The target was a glutathione S-transferase N-terminal domain-containing protein from Sphingomonadaceae.

Target sequence: MNMSEFRPVLYLKASCPFCLKVAAFLCEADLLDGCDMREFWPGDEREQPIRAELAAHLETVTLPAMQYAPDAYMTESDAIIQHFAEQSGIDPDALPFFQYVVSGPMRRMREQFMEIRRLSQEAVPVA

Starting minibinder sequence: NLEVQRDFLIENPFFIAQKGDKELEDFARRQGKSEEFIRLAKEFLEAVRQGRVEEAVASLSEEELRDVALFFVDLAEADSQ

Backbone model:
């Protein structure tokens, strides 16, 4: 329908669960075909050129990242998902596989991250 | 009381096993980790790749377990969001 829509470029690091979260959403939402995917494994030939491109446009380079317009880049997995959800009208909360991913293994991992950090900031607990 | 550290390392082997040795080394050096710690972290990563994560976790001292678990948390958060 829209004749002038820019085709987004997604930058993904293969070892990254937040990149997996974005890919899972796009796959279930049937939006993956509308994106160019640029993936690298840490240390492979693609990593340095990708990070160099992103560093030209971002003050801090993190993955996932997206080019959503000719000189417009963004990061943060939830922001990227929200961008596509707003454009498509697809509600991420209505996607059962995506919800399993975010409320199951991703949620557990995030809770573990938070607890490990909390424990490292306290004096050694006795109880 | 190191339950969450053990659980994190045991439950996320796929995520941990996909970290490259260079990414690990570079991050560890930026954090000021000793060469001894870097060898430990790389040995742990290799054990996970071999499917021996539970044995690898069991072989860590309590101090090592705290340090290794926090290291992989920091690594994940430094480059990914």
């Amino acid at each position: 329908m829209n004749m002038s829509e820019f085709r987004p470029v997604l930058y993904l690091k293969a070892s990254c669960p937040f990149c997996l979260k974005v890919a899972a959403f796009l796959c279930e939402a049937d939006l993956l075909d509308g994106c160019d995917m640029r993936e690298f494994w840490p240390g492979d030939e693609r990593e340095q050129p990708i990070r160099a491109e992103l560093a030209a446009h971002l003050e801090t380079v993190t993955l996932p990242a997206m080019q959503y317009a000719p000189d417009a880049y963004m990061t943060e997995s939830d922001a990227i998902i929200q961008h596509f959800a707003e454009q498509s009208g697809i509600d991420p909360d209505a996607l059962p596989f995506f919800q399993y991913v975010v409320s199951g293994p991703m949620r557990r991992m995030r809770e573990q991250f938070m607890e490990i950090r909390r424990l490292s900031q306290e004096a050694v607990p006795v109880a | 009381n190191l339950e969450v550290q053990r659980d994190f390392l045991i439950e996320n082997p796929f995520f941990i096993a996909q970290k490259g040795d260079k990414e690990l080394e570079d991050f560890a050096r930026r954090q000021g980790k000793s060469e001894e710690f870097i060898r430990l972290a790389k040995e742990f990563l290799e054990a996970v790749r071999q499917g021996r994560v539970e044995e690898a976790v069991a072989s860590l001292s309590e101090e090592e377990l705290r340090d290794v678990a926090l290291f992989f948390v920091d690594l994940a958060e430094a480059d990914s969001q």

All structures and binding effects described here were predicted computationally rather than measured.

## Variant 1: A76L

Binder A76, in helix 6, lay against target F113. Once A76L was introduced, the predicted interaction strengthened. Leucine probably covered the same aromatic ring more fully, and binder N12 and F15 gained contacts with target M109 and L20, respectively. This variant became the parent sequence, the basis for mutation and comparison until replaced.

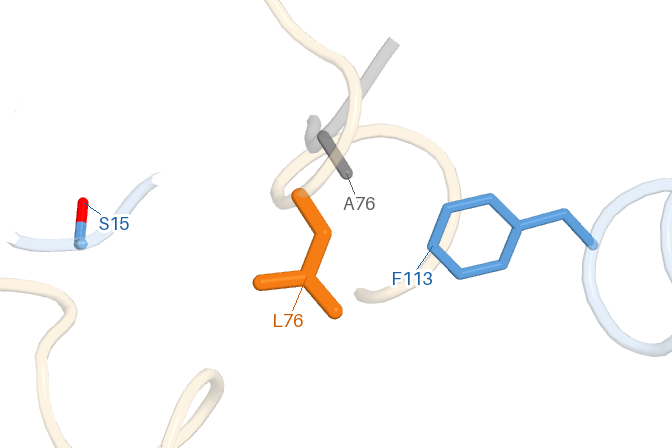
A76L (old side chain gray, new orange) with target S15 and F113 (blue). The close-ups each come from a single predicted structure, whose polar contacts are dashed; the discussion ignores those that don't recur across predictions.

## Variant 2: E77M

Binder E77, in helix 6, touched target F113 and formed a salt bridge with R117. With E77M, predicted affinity stayed about where it was, and the mutation was not kept. Methionine contacted target F18 and F113, so added nonpolar packing may have offset the lost bridge.

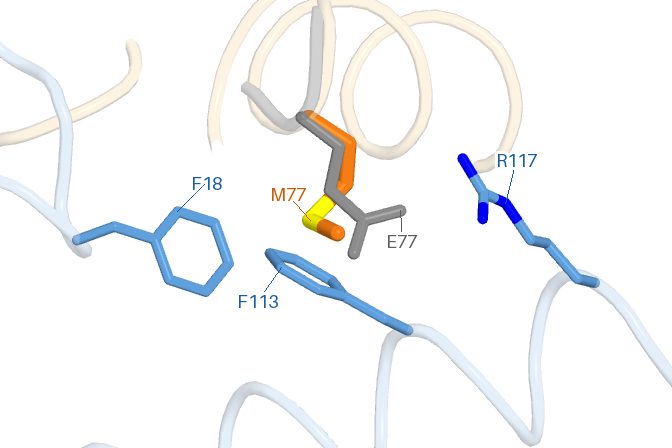
E77M with target F18, F113 and R117.

## Variant 3: V4L, Q5Y, D79E, Q81M

In binder helix 1, V4 contacted target Q112, E115 and I116, while Q5 grazed I116 and L119. In the binder's tail, D79 paired with target K13 and R51, and Q81 made backbone hydrogen bonds to target L63 and S77. With these mutations, modelled association deteriorated sharply. E79 retained both salt bridges, but L4 lost target Q112, and M81 lost target L63 and E76. Looser tail anchoring may have contributed, although no mutation was isolated.

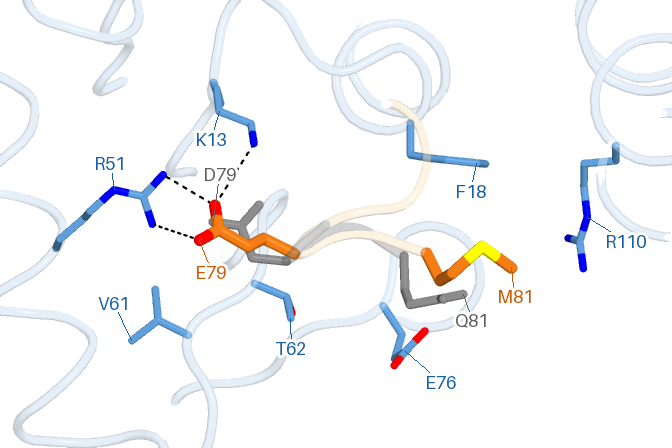
Q81M and D79E with target residues including K13, R51 and E76.

## Variant 4: Q5L, Q18N, E55R, V73L

Binder Q5 lay at the interface edge, Q18 (helix 2) touched target S15 and W41, E55 (helix 5) had no stable contact, and V73 (helix 6) met target F113, I116 and R117. Once all four were mutated, the predicted interaction weakened. L73 kept its partners and L5 rested on target I116, but N18 lost target W41, and binder D7 lost its salt bridge to target R108. No single cause could be assigned.

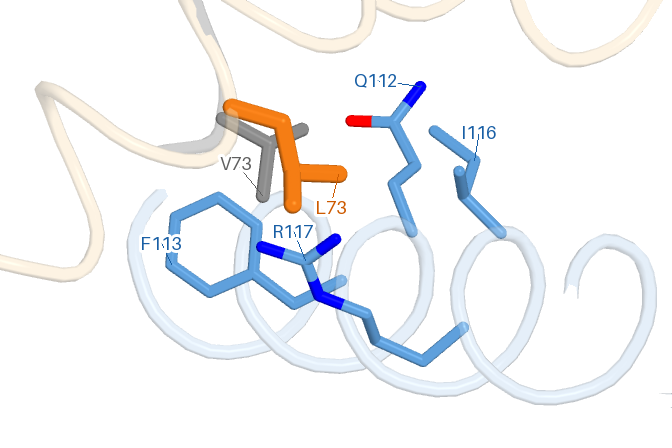
V73L with target Q112, F113, I116 and R117.

## Variant 5: E3K, K19M, E54K, E77M

Binder E3 and E54 lacked stable contacts, loop residue K19 hydrogen-bonded to target S15 near target K13, and E77 paired with target R117. With these mutations, predicted affinity rose, and the variant became the parent sequence. M77 contacted target F18 and F113, M19 brushed target S15 and P42, and binder E23 gained a salt bridge to target K13. Relieving repulsion between the lysines plausibly helped, but K19M was not tested alone.

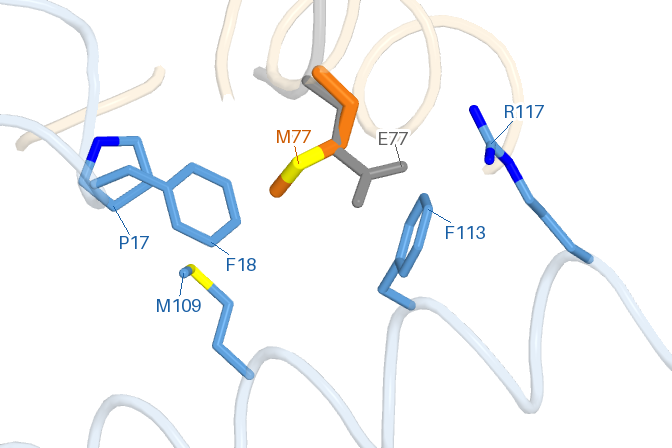
E77M with target P17, F18, M109, F113 and R117.

## Variant 6: Q18N

Binder Q18 lay against target A14, S15 and W41. With Q18N, modelled association seemed to hold, and the parent sequence was retained. The shorter amide still reached S15 and W41, suggesting that the A14 contact mattered little.

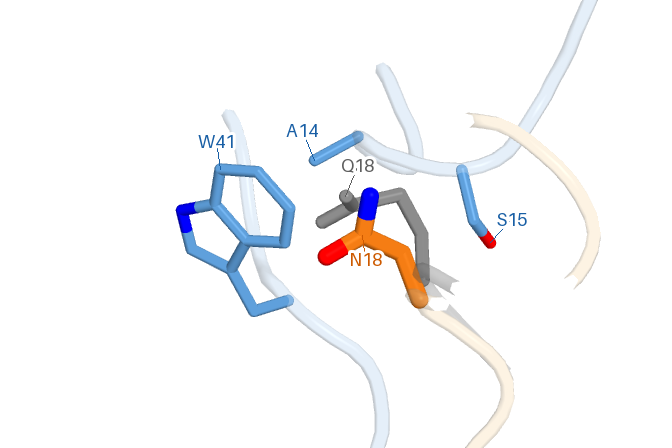
Q18N with target A14, S15 and W41.

## Variant 7: F15G

Binder F15, in helix 2, nestled among target C16, P17, L20 and M109. Once F15G was introduced, the predicted interaction weakened. Glycine only skimmed target S15 and P17. Binder F14 picked up contacts with P17 and L20, but apparently could not replace the missing ring on this hydrophobic patch.

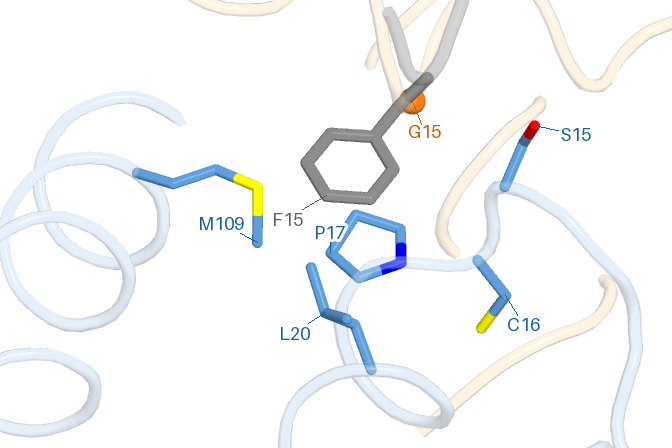
F15G with target S15, C16, P17, L20 and M109.

## Variant 8: D79L

Binder D79 formed salt bridges with target K13 and R51 and a backbone hydrogen bond with L63. With D79L, predicted affinity fell steeply. Leucine merely rested against target K13 and S15, and binder Q81 also lost its bond to L63. The carboxylate probably held the tail in position for backbone pairing.

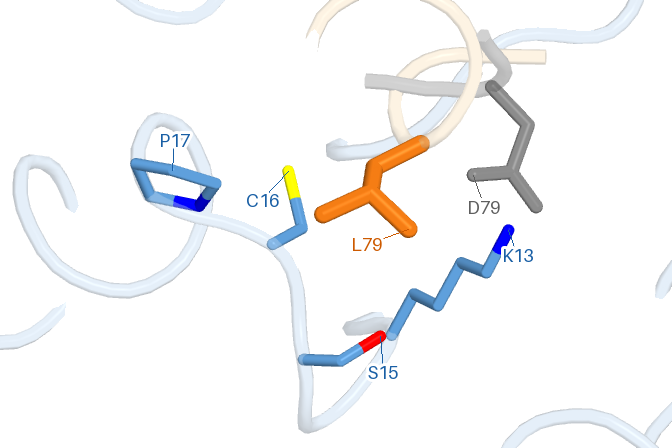
D79L, with the old binder overlaid on the new pose, beside target K13, S15, C16 and P17.

## Variant 9: L70W

Binder L70, in helix 6, contacted target I116, R117 and S120. With L70W, modelled association appeared largely unchanged, and the mutation was not adopted. Tryptophan retained only S120, suggesting that this position tolerated looser packing.

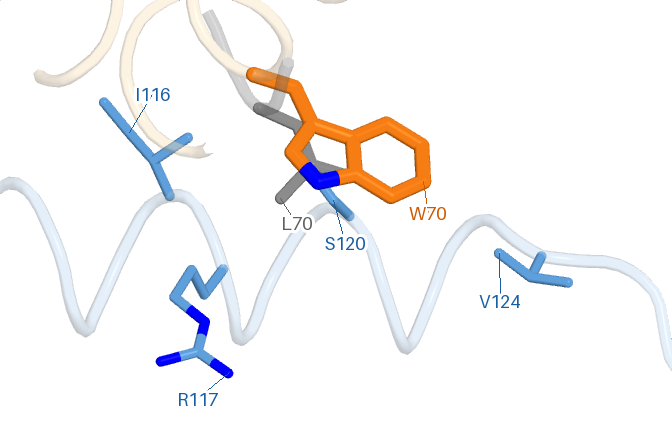
L70W with target I116, R117, S120 and V124.

## Variant 10: V4K

Binder V4 sat against target Q112, E115 and I116. Once V4K was introduced, the computed interaction weakened. Lysine touched target E115 and L119 without forming a salt bridge, and binder D7 lost its bridge to target R108. Compact, nonpolar valine probably suited the surface around I116 better.

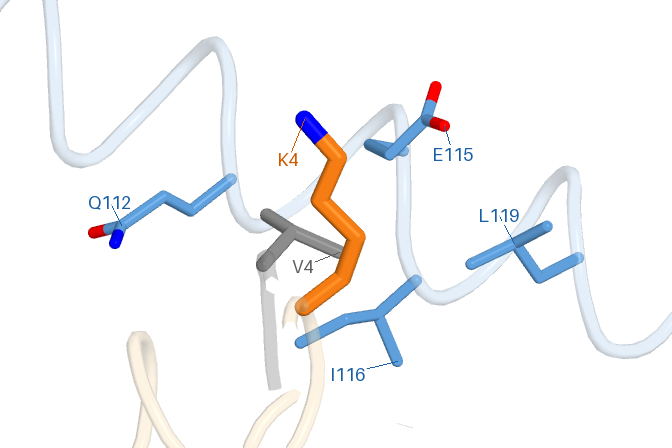
V4K with target Q112, E115, I116 and L119.

## Variant 11: F8S, L70R, V73I, M77I

Binder F8, L70, V73 and M77 together covered the target helix from Q112 to S120, with M77 also reaching target F18. With these mutations, predicted affinity fell greatly. S8 lost target I116, I73 lost target R117, and I77 lost target F18. R70 hydrogen-bonded to target S120 but placed positive charge beside R117. Reduced hydrophobic packing and repulsion were both plausible causes and could not be separated.

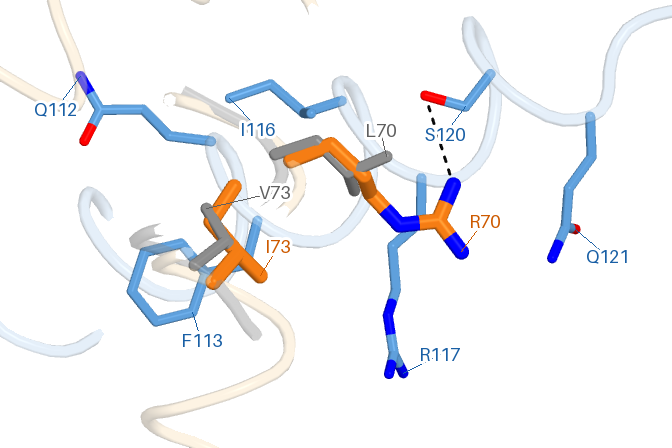
L70R and V73I with target residues including F113, I116, R117 and S120.

## Variant 12: M77E

Binder M77 touched target F18 and F113. With the reversion M77E, modelled association deteriorated. Glutamate regained the salt bridge to target R117 but gave up F18. Packing against both rings seemed preferable here, although the neutral result of variant 2 suggested that this depended on the surrounding sequence.

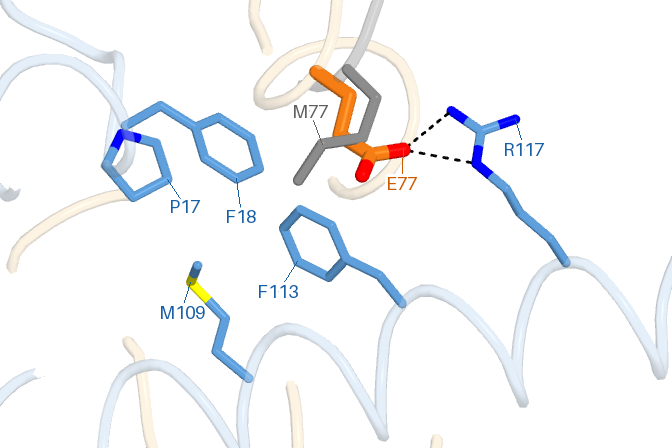
M77E with target P17, F18, M109, F113 and R117.

## Variant 13: Q5W, N12Y, F15T, Q81M

Binder Q5 grazed target I116 and L119, N12 touched target M109, F15 covered the patch around target P17, and Q81 bonded to target L63 and S77. Once these mutations were introduced, the predicted interaction weakened. W5 and Y12 added contacts and M81 kept its backbone bonds, but T15 retained only P17. Losing the ring was a plausible cause given F15G, though the other mutations may have contributed.

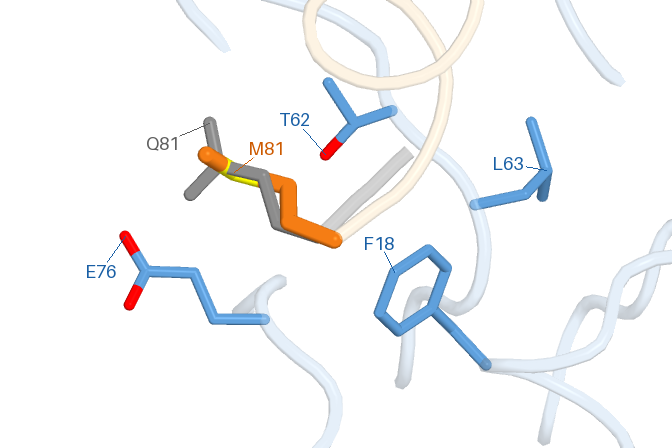
Q81M with target F18, T62, L63 and E76.

## Variant 14: E11K

Binder E11, in helix 1, formed a salt bridge with target R108 and a hydrogen bond with Q112. With E11K, predicted affinity dropped sharply. Lysine found no stable partner, and binder D7 also lost R108. Positive charge near that arginine was probably unfavorable.

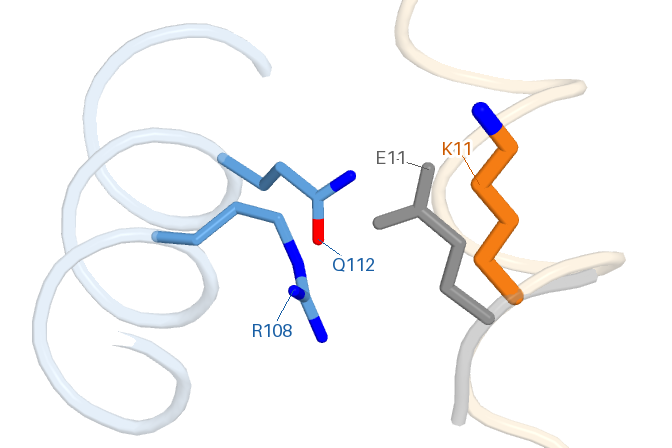
E11K with target R108 and Q112.

## Variant 15: S80W

Binder S80, in the tail, contacted target C16 and F18. With S80W, modelled association worsened. Tryptophan additionally reached target P17 and F113, but binder M77 lost target F18, and binder Q81 lost its backbone pairing with target S77. The bulky ring probably crowded its neighbors.

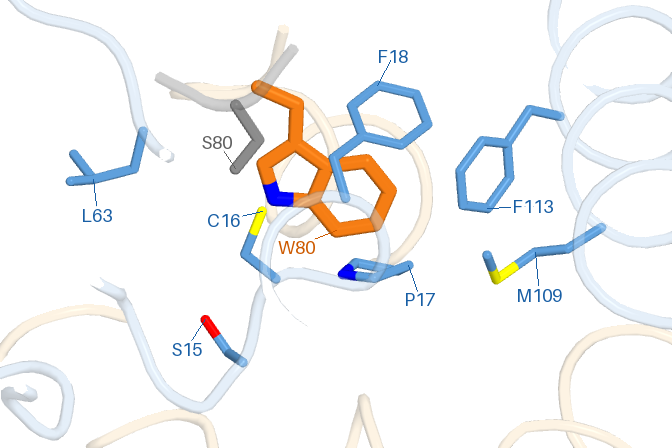
S80W with target residues including C16, P17, F18 and F113.

## Variant 16: E11W

In the parent sequence, E11 engaged target R108 and Q112. Once E11W was introduced, the predicted interaction persisted essentially unaltered, and the mutation was not kept. Like lysine, tryptophan made no lasting contact, and binder D7 lost R108. The E11K penalty therefore probably reflected the added positive charge more than the missing bridges.

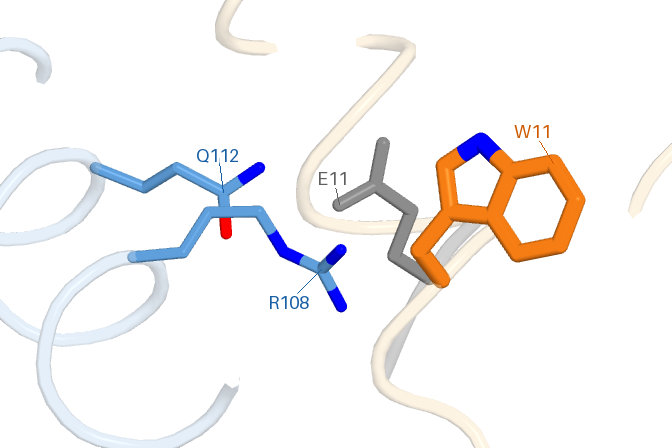
E11W with target R108 and Q112.

## Variant 17: N12V

Binder N12, in the loop after helix 1, touched target M109. With N12V, predicted affinity fell. Valine kept that contact, but binder D79 lost its bridge to target K13, and binder E23 approached the like-charged target E47. The branched side chain may have altered the loop and shifted the binder.

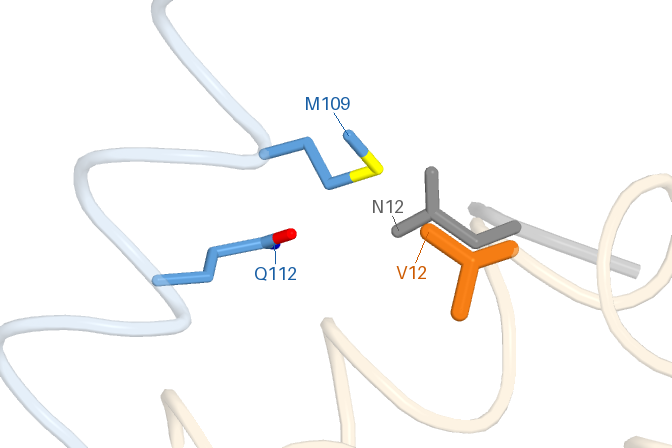
N12V with target M109 and Q112.

## Variant 18: F14H

Binder F14, in helix 2, had no persistent contact with the target. With F14H, modelled association improved, and the mutation was kept. Histidine also lacked a stable partner. Binder N12 regained a hydrogen bond to target Q112, but had done so in poorer variants too, so the contacts did not explain the gain.

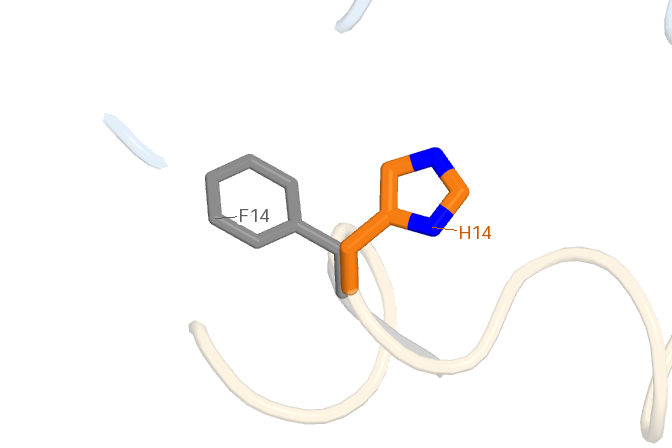
F14H, with no target residue near enough to be shown.

## Final design

Variant 18 was the best overall, carrying E3K, F14H, K19M, E54K, A76L and E77M. It was predicted to bind far better than the starting design, with a confidently modelled interface.

Final sequence: NLKVQRDFLIENPHFIAQMGDKELEDFARRQGKSEEFIRLAKEFLEAVRQGRVKEAVASLSEEELRDVALFFVDLLMADSQ

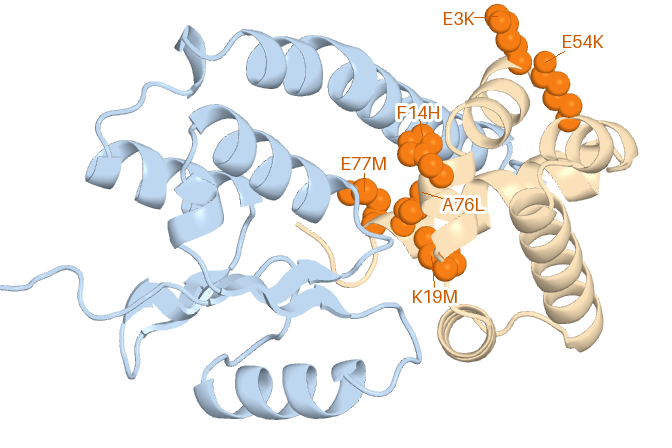
The final complex, with the target pale blue, the binder pale orange and the mutated side chains as orange spheres.

The predictions favored nonpolar coverage of target F113 and I116 by binder V4, F8, V73, L76 and M77, with methionine also reaching target F18. They favored an aromatic ring at binder position 15 against target P17, L20 and M109, and asparagine at binder position 12. In the tail, the preferred arrangement was aspartate at 79 facing target K13 and R51, a small residue at 80, and backbone hydrogen bonds to target L63 and S77. Binder positions 18 and 70 tolerated asparagine and tryptophan, respectively.

The predictions disfavored positive charge at binder positions 4 and 11, and possibly at 19 and 70, near target K13 and R117. Removing the F15 ring or D79 carboxylate was also costly, as was bulk at position 80, even though it added contacts.